# Mutating a nanobody against acylphosphatase

The target is an acylphosphatase from Bacteroidota.

Target sequence: MTKHYNITVKGIVQGVWYRKNTQDKARELEIKGFVKNLPNGDVYLEAEGNEQQLKLLLDWCAIGPEHARVEHVSFEEADLKSFRHFEIER

Starting nanobody, numbered sequentially: EVQLVESGGGLVQAGGSLRLSCAASGFTFSNYDVYWYRQAPGKQRVVVASITSSGGTEYSNSVKGRFTISRDNAKNTVYLQMNSLKPEDTAVYYCARWDYGVGEVNAHWGQGTQVTVSS

Co-folded model of the target and the binder:
């Protein structure tokens, strides 16, 4: 069953290739959605996949790429938007 | 309070074996999946093996056939038997439990145990 998670990542997470690495991981997991930087310094993403795929993405988000320092990851289930790809948004 | 304590690391020559232990407390151990991660100097912490609450196992390609994860629910302990060790296995090894409660992603890590494989 496909689910939709809104995910917020706090920490030293911008300027460290977080979005590019998130896109790569999401595509590997066959997850659709998007990732973007927020003005407050957070990374925000929406992701659609089955529960197992989404948990793997959450685990990855909490670790992050090599130069990130992830302090907190939160998520909330929401209604499907039926994304077709996983893209970096502005 | 959730606690995970790794032990069993050390210095070993290539081709040798080590058995790591992860002693768990502060939660109902038999209900949770447990993961072994490793972190080489200057590298990202990566998963090497996992074991589900029901005993299912998964391994990274780099350790398949050489490492075996197991659990003893009576002792609240997860083990990692590491055979045919290579210098590339040199790392700090951590056990972990993931938690997704209340919409927050938390990992509970141990302090880690050093494994050093000399050629």
């Amino acid at each position: 069953m496909t689910k939709h998670y809104n995910i917020t990542v706090k920490g030293i997470v911008q300027g460290v290739w977080y979005r590019k690495n998130t896109q790569d991981k999401a595509r590997e997991l066959e997850i659709k959605g998007f990732v973007k930087n927020l003005p407050n310094g957070d990374v925000y993403l929406e992701a659609e996949g089955n529960e197992q795929q989404l948990k793997l993405l959450l685990d990855w988000c909490a670790i992050g790429p090599e130069h990130a320092r992830v302090e907190h990851v939160s998520f909330e289930e929401a209604d499907l938007k039926s994304f077709r790809h996983f893209e970096i948004e502005r | 309070e959730v606690q995970l304590v790794e032990s069993g690391g050390g210095l070993v020559q290539a081709g040798g074996s080590l058995r790591l232990s992860c002693a768990a407390s502060g939660f109902t151990f038999s209900n949770y999946d447990v993961y072994w991660y490793r972190q080489a100097p200057g590298k990202q912490r990566v998963v090497v093996a996992s074991i589900t609450s029901s005993g299912g196992t998964e391994y990274s390609n780099s350790v398949k056939g050489r490492f075996t994860i197991s659990r003893d629910n009576a002792k609240n302990t997860v083990y990692l038997q590491m055979n045919s060790l290579k210098p590339e296995d040199t790392a700090v090894y951590y056990c972990a439990r993931w938690d997704y409660g209340v919409g927050e992603v938390n990992a509970h890590w141990g302090q880690g145990t050093q494994v050093t494989v000399s050629s």

All structures and effects here are computed rather than measured, with each effect reflecting how a structure prediction model rates the interface.

Mutant 1. What does Glu104Asn do to the starting design, our first parent? Glu104 sits in the binder's CDR3 loop and rests against the target's His72. Result: Predicted affinity falls sharply, and the model cannot place the binder reliably. Asparagine is shorter than glutamate and uncharged, so lost reach or lost charge could be responsible.

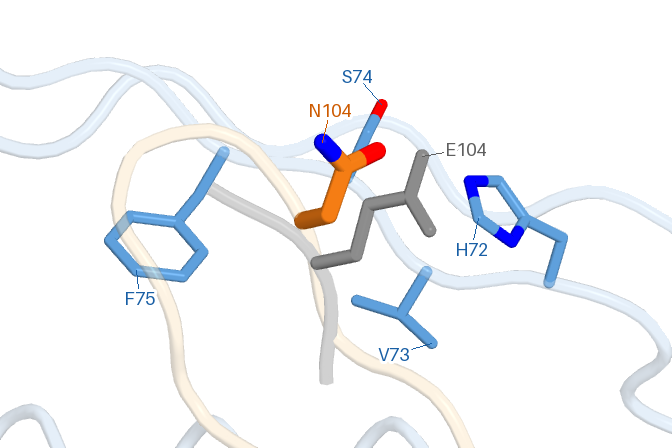
Glu104Asn beside target His72 to Phe75, with the old side chain in gray, the new one in orange and target residues in blue. These views use one predicted model apiece and draw its polar contacts as dashes; only those that persist from model to model count as bonds in the text.

Mutant 2. Can Glu104Thr, which brings a small branched side chain with a hydroxyl, serve at the same contact with target His72? Result: There is a large fall in predicted affinity, again without a dependable binding pose. Both replacements are short and neutral, which suggests that this site prefers glutamate's length, its charge or both.

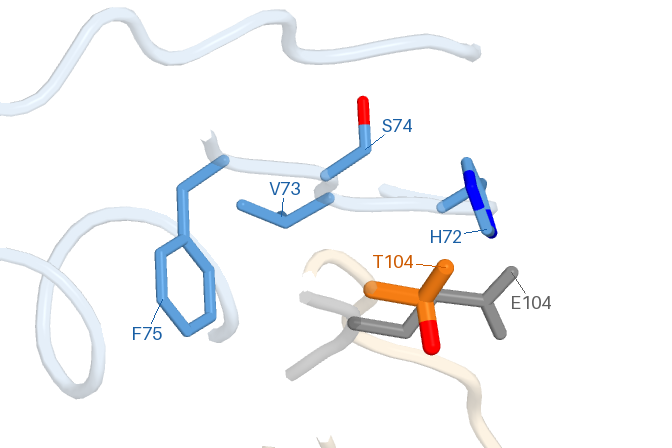
Glu104Thr with target His72, Val73, Ser74 and Phe75.

Mutant 3. How does Trp98His fare? In the parent, this CDR3 tryptophan lies across Asp59, Ala62 and Ile63 on a target helix. Result: Predicted affinity falls steeply, and the binder's position becomes uncertain. Histidine's smaller, more polar ring probably cannot cover the same stretch of helix.

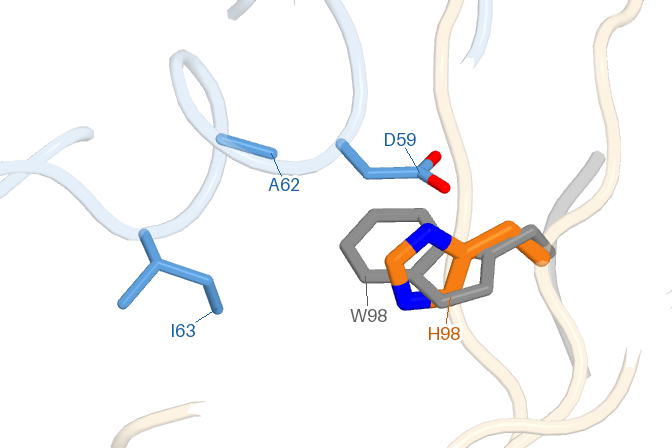
Trp98His with target Asp59, Ala62 and Ile63.

Mutant 4. What happens when Trp98Asp/Tyr100Asp turns two CDR3 aromatics into acids? Trp98 covers the target helix, while Tyr100 touches target Lys55, Leu58 and Phe75 and hydrogen bonds to Asp59. Result: Modelled affinity falls far below the parent's, and no convincing complex forms. Losing both rings and placing negative charge near target Asp59 may each hurt, but the effects of the two mutations cannot be separated.

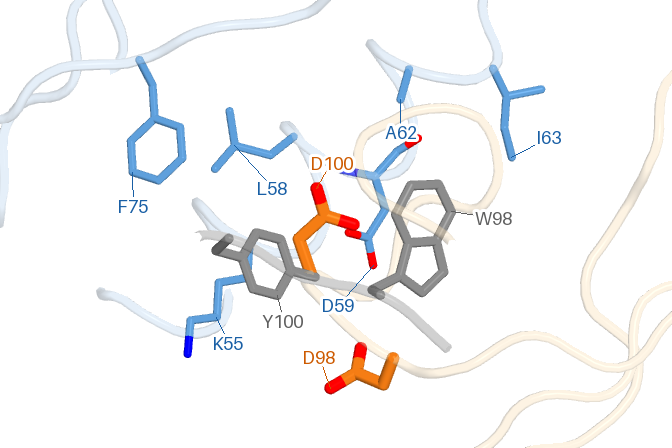
Trp98Asp/Tyr100Asp laid onto the parent's pose, with target Lys55, Asp59, Ile63 and Phe75 among the residues shown.

Mutant 5. Does Tyr100Trp suit the spot where the binder's tyrosine meets target Lys55, Leu58 and Phe75 and bonds to Asp59? Result: Predicted affinity falls heavily, leaving no trustworthy pose. An aromatic ring alone seems insufficient here, perhaps because tryptophan is bulkier and lacks tyrosine's hydroxyl.

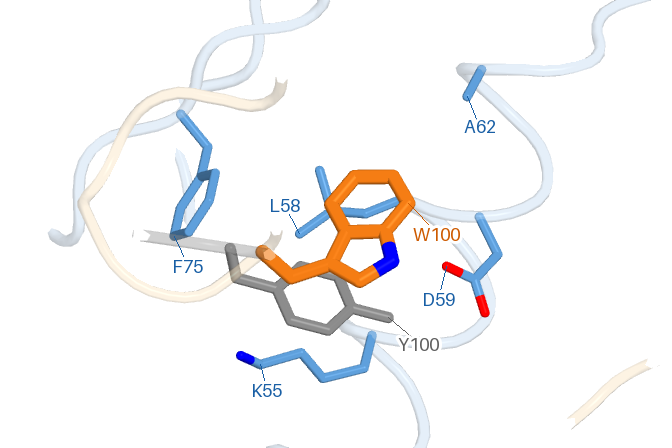
Tyr100Trp with target Lys55, Leu58, Asp59, Ala62 and Phe75.

Mutant 6. What comes of Glu58Tyr, at a CDR2 position where the binder makes no consistent contact with the target? Result: Predicted affinity rises sharply, and this mutant becomes the parent. Tyr58 hydrogen bonds to target Glu28 and settles against Leu29 and Leu56. Elsewhere, binder Tyr35 now touches target Leu56, and Trp98 gains a hydrogen bond to target Asp59. Tyrosine probably suits this mixed patch by offering a ring to the leucines and a hydroxyl to an acid that glutamate would tend to repel.

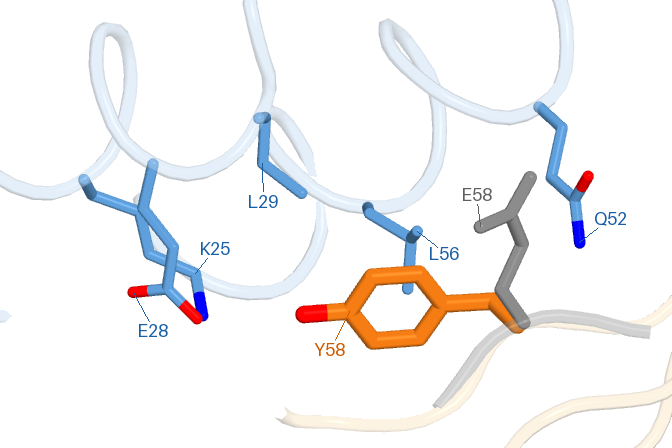
Glu58Tyr with target Glu28, Leu29, Leu56 and their neighbors, the old binder laid onto the new pose.

Mutant 7. Can a different aromatic take over in Trp98Tyr? The parent's tryptophan now hydrogen bonds to target Asp59 as well as covering it, Ala62 and Ile63. Result: A large fall in predicted affinity follows, and the model no longer settles on a pose. Tyrosine can also donate a hydrogen bond, but its single ring may be a poor match for the surface under tryptophan's two.

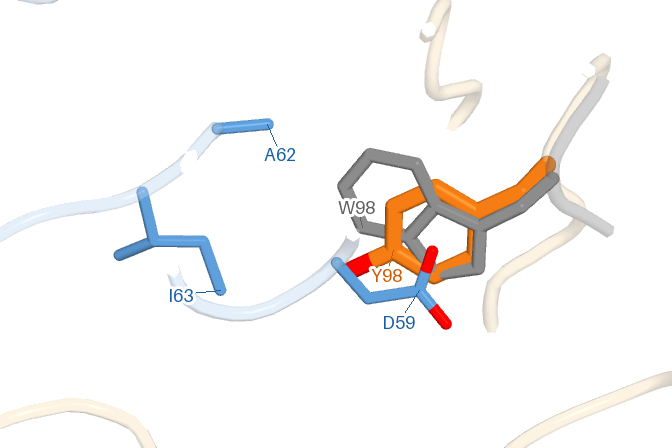
Trp98Tyr with target Asp59, Ala62 and Ile63.

Mutant 8. What does one extra carbon do in Val105Ile? This CDR3 valine nestles against target Leu58, Val73 and Phe75, and its backbone hydrogen bonds to that of Val73. Result: Predicted affinity is essentially unchanged, so the parent keeps valine. Isoleucine retains the packing and also reaches target Ala62, but the backbone bond disappears, as does a contact between binder Trp109 and target Ile63. The gain and losses may cancel.

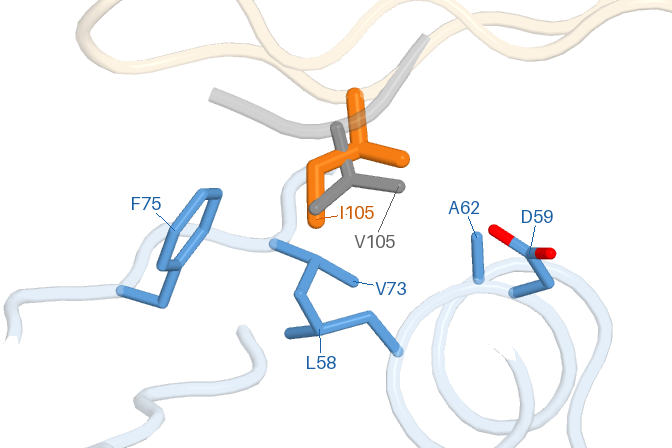
Val105Ile with target Leu58, Asp59, Ala62, Val73 and Phe75.

Mutant 9. What is the effect of Val34Met/Ala107Gly? Neither binder residue, the first in CDR1 and the second in CDR3, touches the target consistently. Result: Predicted affinity rises, and both mutations pass into the parent. The new residues make no lasting target contact either, but binder Tyr35 gains a hydrogen bond to target Asp59, and Tyr100 now also presses against that aspartate. The loops may be settling differently, though neither mutation can be credited alone.

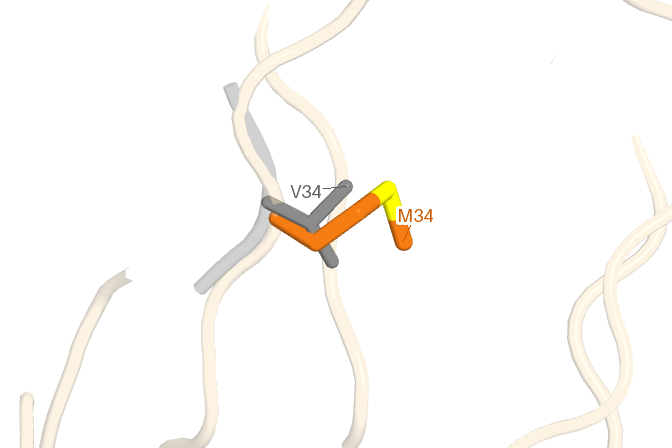
Val34Met, with no target residue near enough to be drawn.

Mutant 10. How does this parent respond to Trp98Tyr/Tyr100Pro? Its Trp98 lies on target Asp59, Ala62 and Ile63, and its Tyr100 contacts target Lys55, Leu58, Asp59 and Phe75. Result: Computed affinity falls a long way, with no reliable placement of the binder. Tyrosine at 98 was already costly in an earlier parent, and proline may add to the damage by removing an aromatic ring and constraining the backbone.

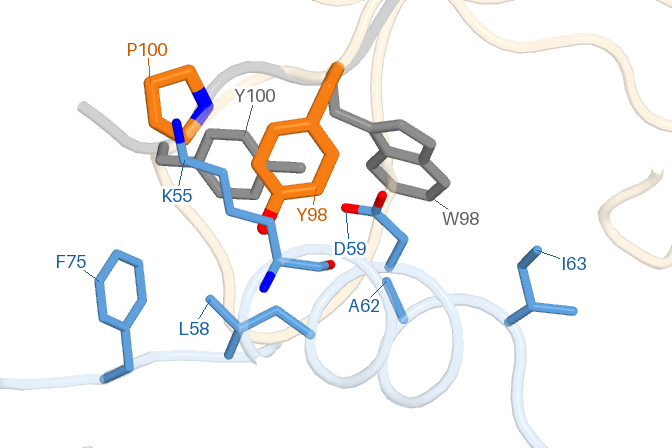
Trp98Tyr/Tyr100Pro laid onto the parent's pose, with target Lys55, Leu58, Asp59, Ala62, Ile63 and Phe75.

Mutant 11. What follows from Val102Gly, which removes a CDR3 side chain that has no regular partner on the target? Result: Predicted affinity rises, making this the new parent. Gly102 has no regular partner either, and binder Tyr100 loses its packing against target Asp59 while keeping the hydrogen bond. These contacts do not explain the gain, although glycine might let the loop turn more easily.

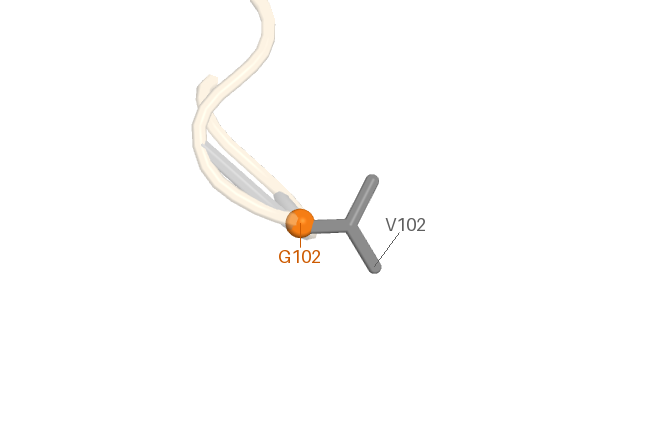
Val102Gly, with no target residue close enough to show.

Mutant 12. How does a positive charge behave in Tyr100Arg? The binder's tyrosine bonds to target Asp59 and leans on Lys55, Leu58 and Phe75. Result: Predicted affinity falls. Arginine forms a salt bridge with Asp59 and still touches Lys55 and Phe75, but it loses Leu58 and brings its charge close to that of Lys55. Binder Tyr58 also loses its bond to target Glu28. Repulsion and lost contacts probably outweigh the salt bridge.

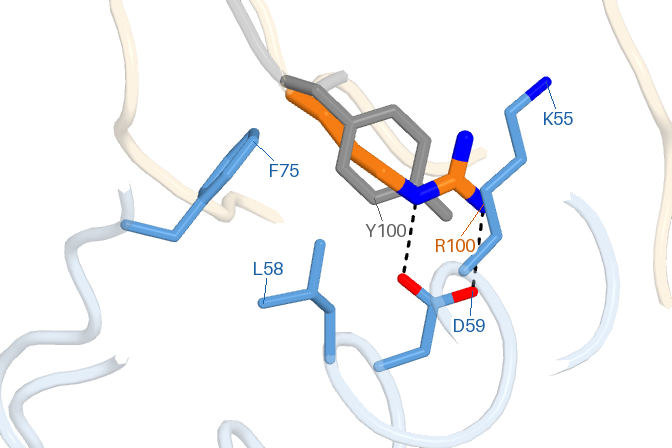
Tyr100Arg with target Lys55, Leu58, Asp59 and Phe75.

Mutant 13. What happens with the small amide of Trp98Asn, where the binder's tryptophan bonds to target Asp59 and spans Ala62 and Ile63? Result: The fall in predicted affinity is large. Asparagine keeps the bond and packing at Asp59, which binder Tyr100 now also presses against, but it reaches neither Ala62 nor Ile63. Binder Trp109 loses Ile63 too. This suggests that much of tryptophan's value lies in covering nonpolar surface.

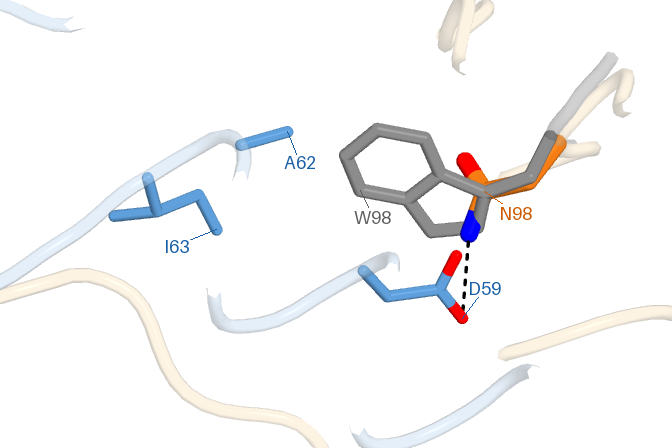
Trp98Asn with target Asp59, Ala62 and Ile63.

Mutant 14. What does adding a ring through Gly103Tyr do? This CDR3 glycine makes a backbone-to-backbone hydrogen bond with Phe75 on a target strand. Result: Predicted affinity falls steeply. Tyrosine preserves that bond and adds packing against Phe75, so the contacts do not account for the loss. The loop may need a backbone shape that comes more easily to glycine.

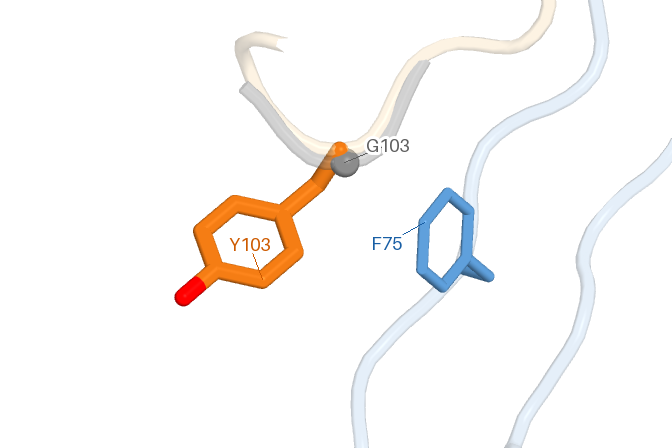
Gly103Tyr with target Phe75.

Mutant 15. How does Trp98Tyr fare now that the parent carries Met34, Gly102 and Gly107? The tryptophan again bonds to target Asp59 and covers it, Ala62 and Ile63. Result: Predicted affinity falls, though less severely than in mutant 7. Tyr98 touches only Asp59, without a hydrogen bond. Binder Gln44 gains a bond to the backbone of target Glu66, and Tyr100 adds packing at Asp59, but these apparently cannot make up for tryptophan's hold on the helix.

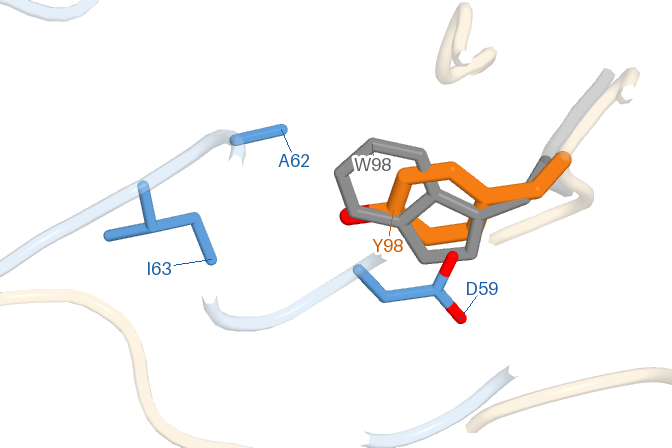
Trp98Tyr beside target Asp59, Ala62 and Ile63.

Mutant 16. What does Tyr58Ser, which keeps a hydroxyl without the ring, do in CDR2? The parent's tyrosine bonds to target Glu28 and rests on Leu29 and Leu56. Result: Modelled affinity falls sharply. Serine makes no consistent target contact, probably because it is too short to reach the acid or cover the leucines.

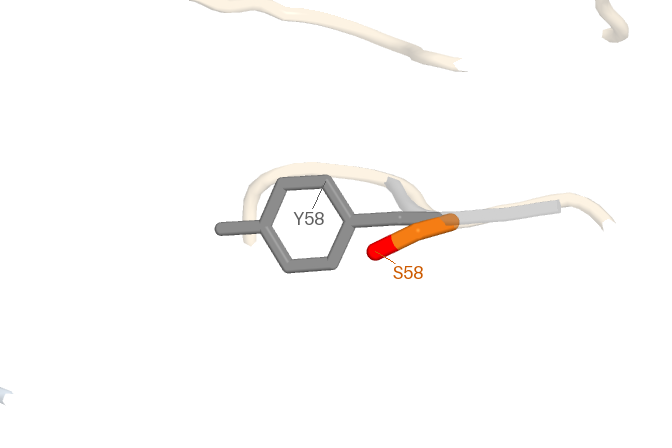
Tyr58Ser with the old binder laid onto the new pose and no target residue near enough to be drawn.

Mutant 17. How does the same exchange play out in CDR3, as Tyr100Ser? This tyrosine bonds to target Asp59 and contacts Lys55, Leu58 and Phe75. Result: Predicted affinity falls heavily, and the binding pose becomes unreliable. As with the other replacements at 100, the likely problem is losing tyrosine's combination of a well-fitting ring and a well-placed hydroxyl.

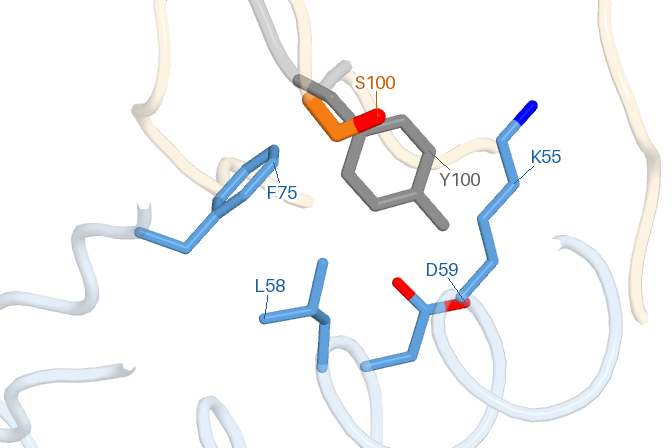
Tyr100Ser with target Lys55, Leu58, Asp59 and Phe75.

Mutant 18. What is the effect of Asp33Asn, which puts a neutral residue of similar shape where a CDR1 aspartate forms a salt bridge with target Lys55? Result: Predicted affinity falls by a large margin. Asparagine only grazes the lysine, suggesting that negative charge is what matters here.

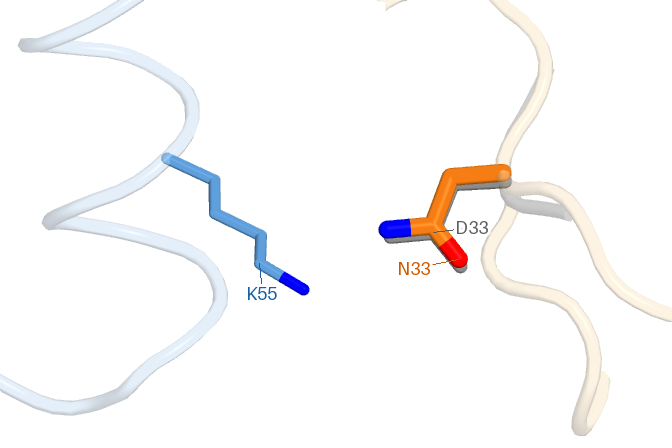
Asp33Asn with target Lys55.

The best design overall is mutant 11, which carries Val34Met/Glu58Tyr/Val102Gly/Ala107Gly. Its predicted affinity is far above that of the start, and its interface is modelled with confidence.

Final sequence: EVQLVESGGGLVQAGGSLRLSCAASGFTFSNYDMYWYRQAPGKQRVVVASITSSGGTYYSNSVKGRFTISRDNAKNTVYLQMNSLKPEDTAVYYCARWDYGGGEVNGHWGQGTQVTVSS

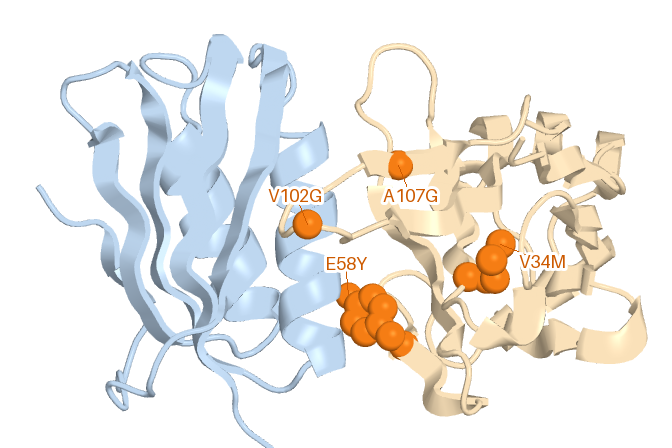
The final complex, with the target in pale blue, the binder in pale orange and side chains that differ from the start as orange spheres.

Against this target's helices, the predictions favor aromatic side chains that both cover nonpolar surface and hydrogen bond to an acid. Binder Tyr58 does this at target Leu29, Leu56 and Glu28, binder Trp98 at Ala62, Ile63 and Asp59, and binder Tyr100 at Leu58, Phe75 and Asp59. They also favor an acid at binder position 33, opposite target Lys55. Framework residues Tyr37, Gln44 and Trp109 gather around target Ile63, though no mutant tests them.

Along the target's strand, the predictions favor a binder with glycine at 103, glutamate at 104 and either valine or isoleucine at 105. Away from direct contact, they prefer Gly102 and the Met34/Gly107 pair. The changes to avoid are smaller side chains at 58, 98 or 100, a different aromatic at 98 or 100, neutral replacements for the acids at 33 and 104, bulk at 103, and a positive charge beside target Lys55.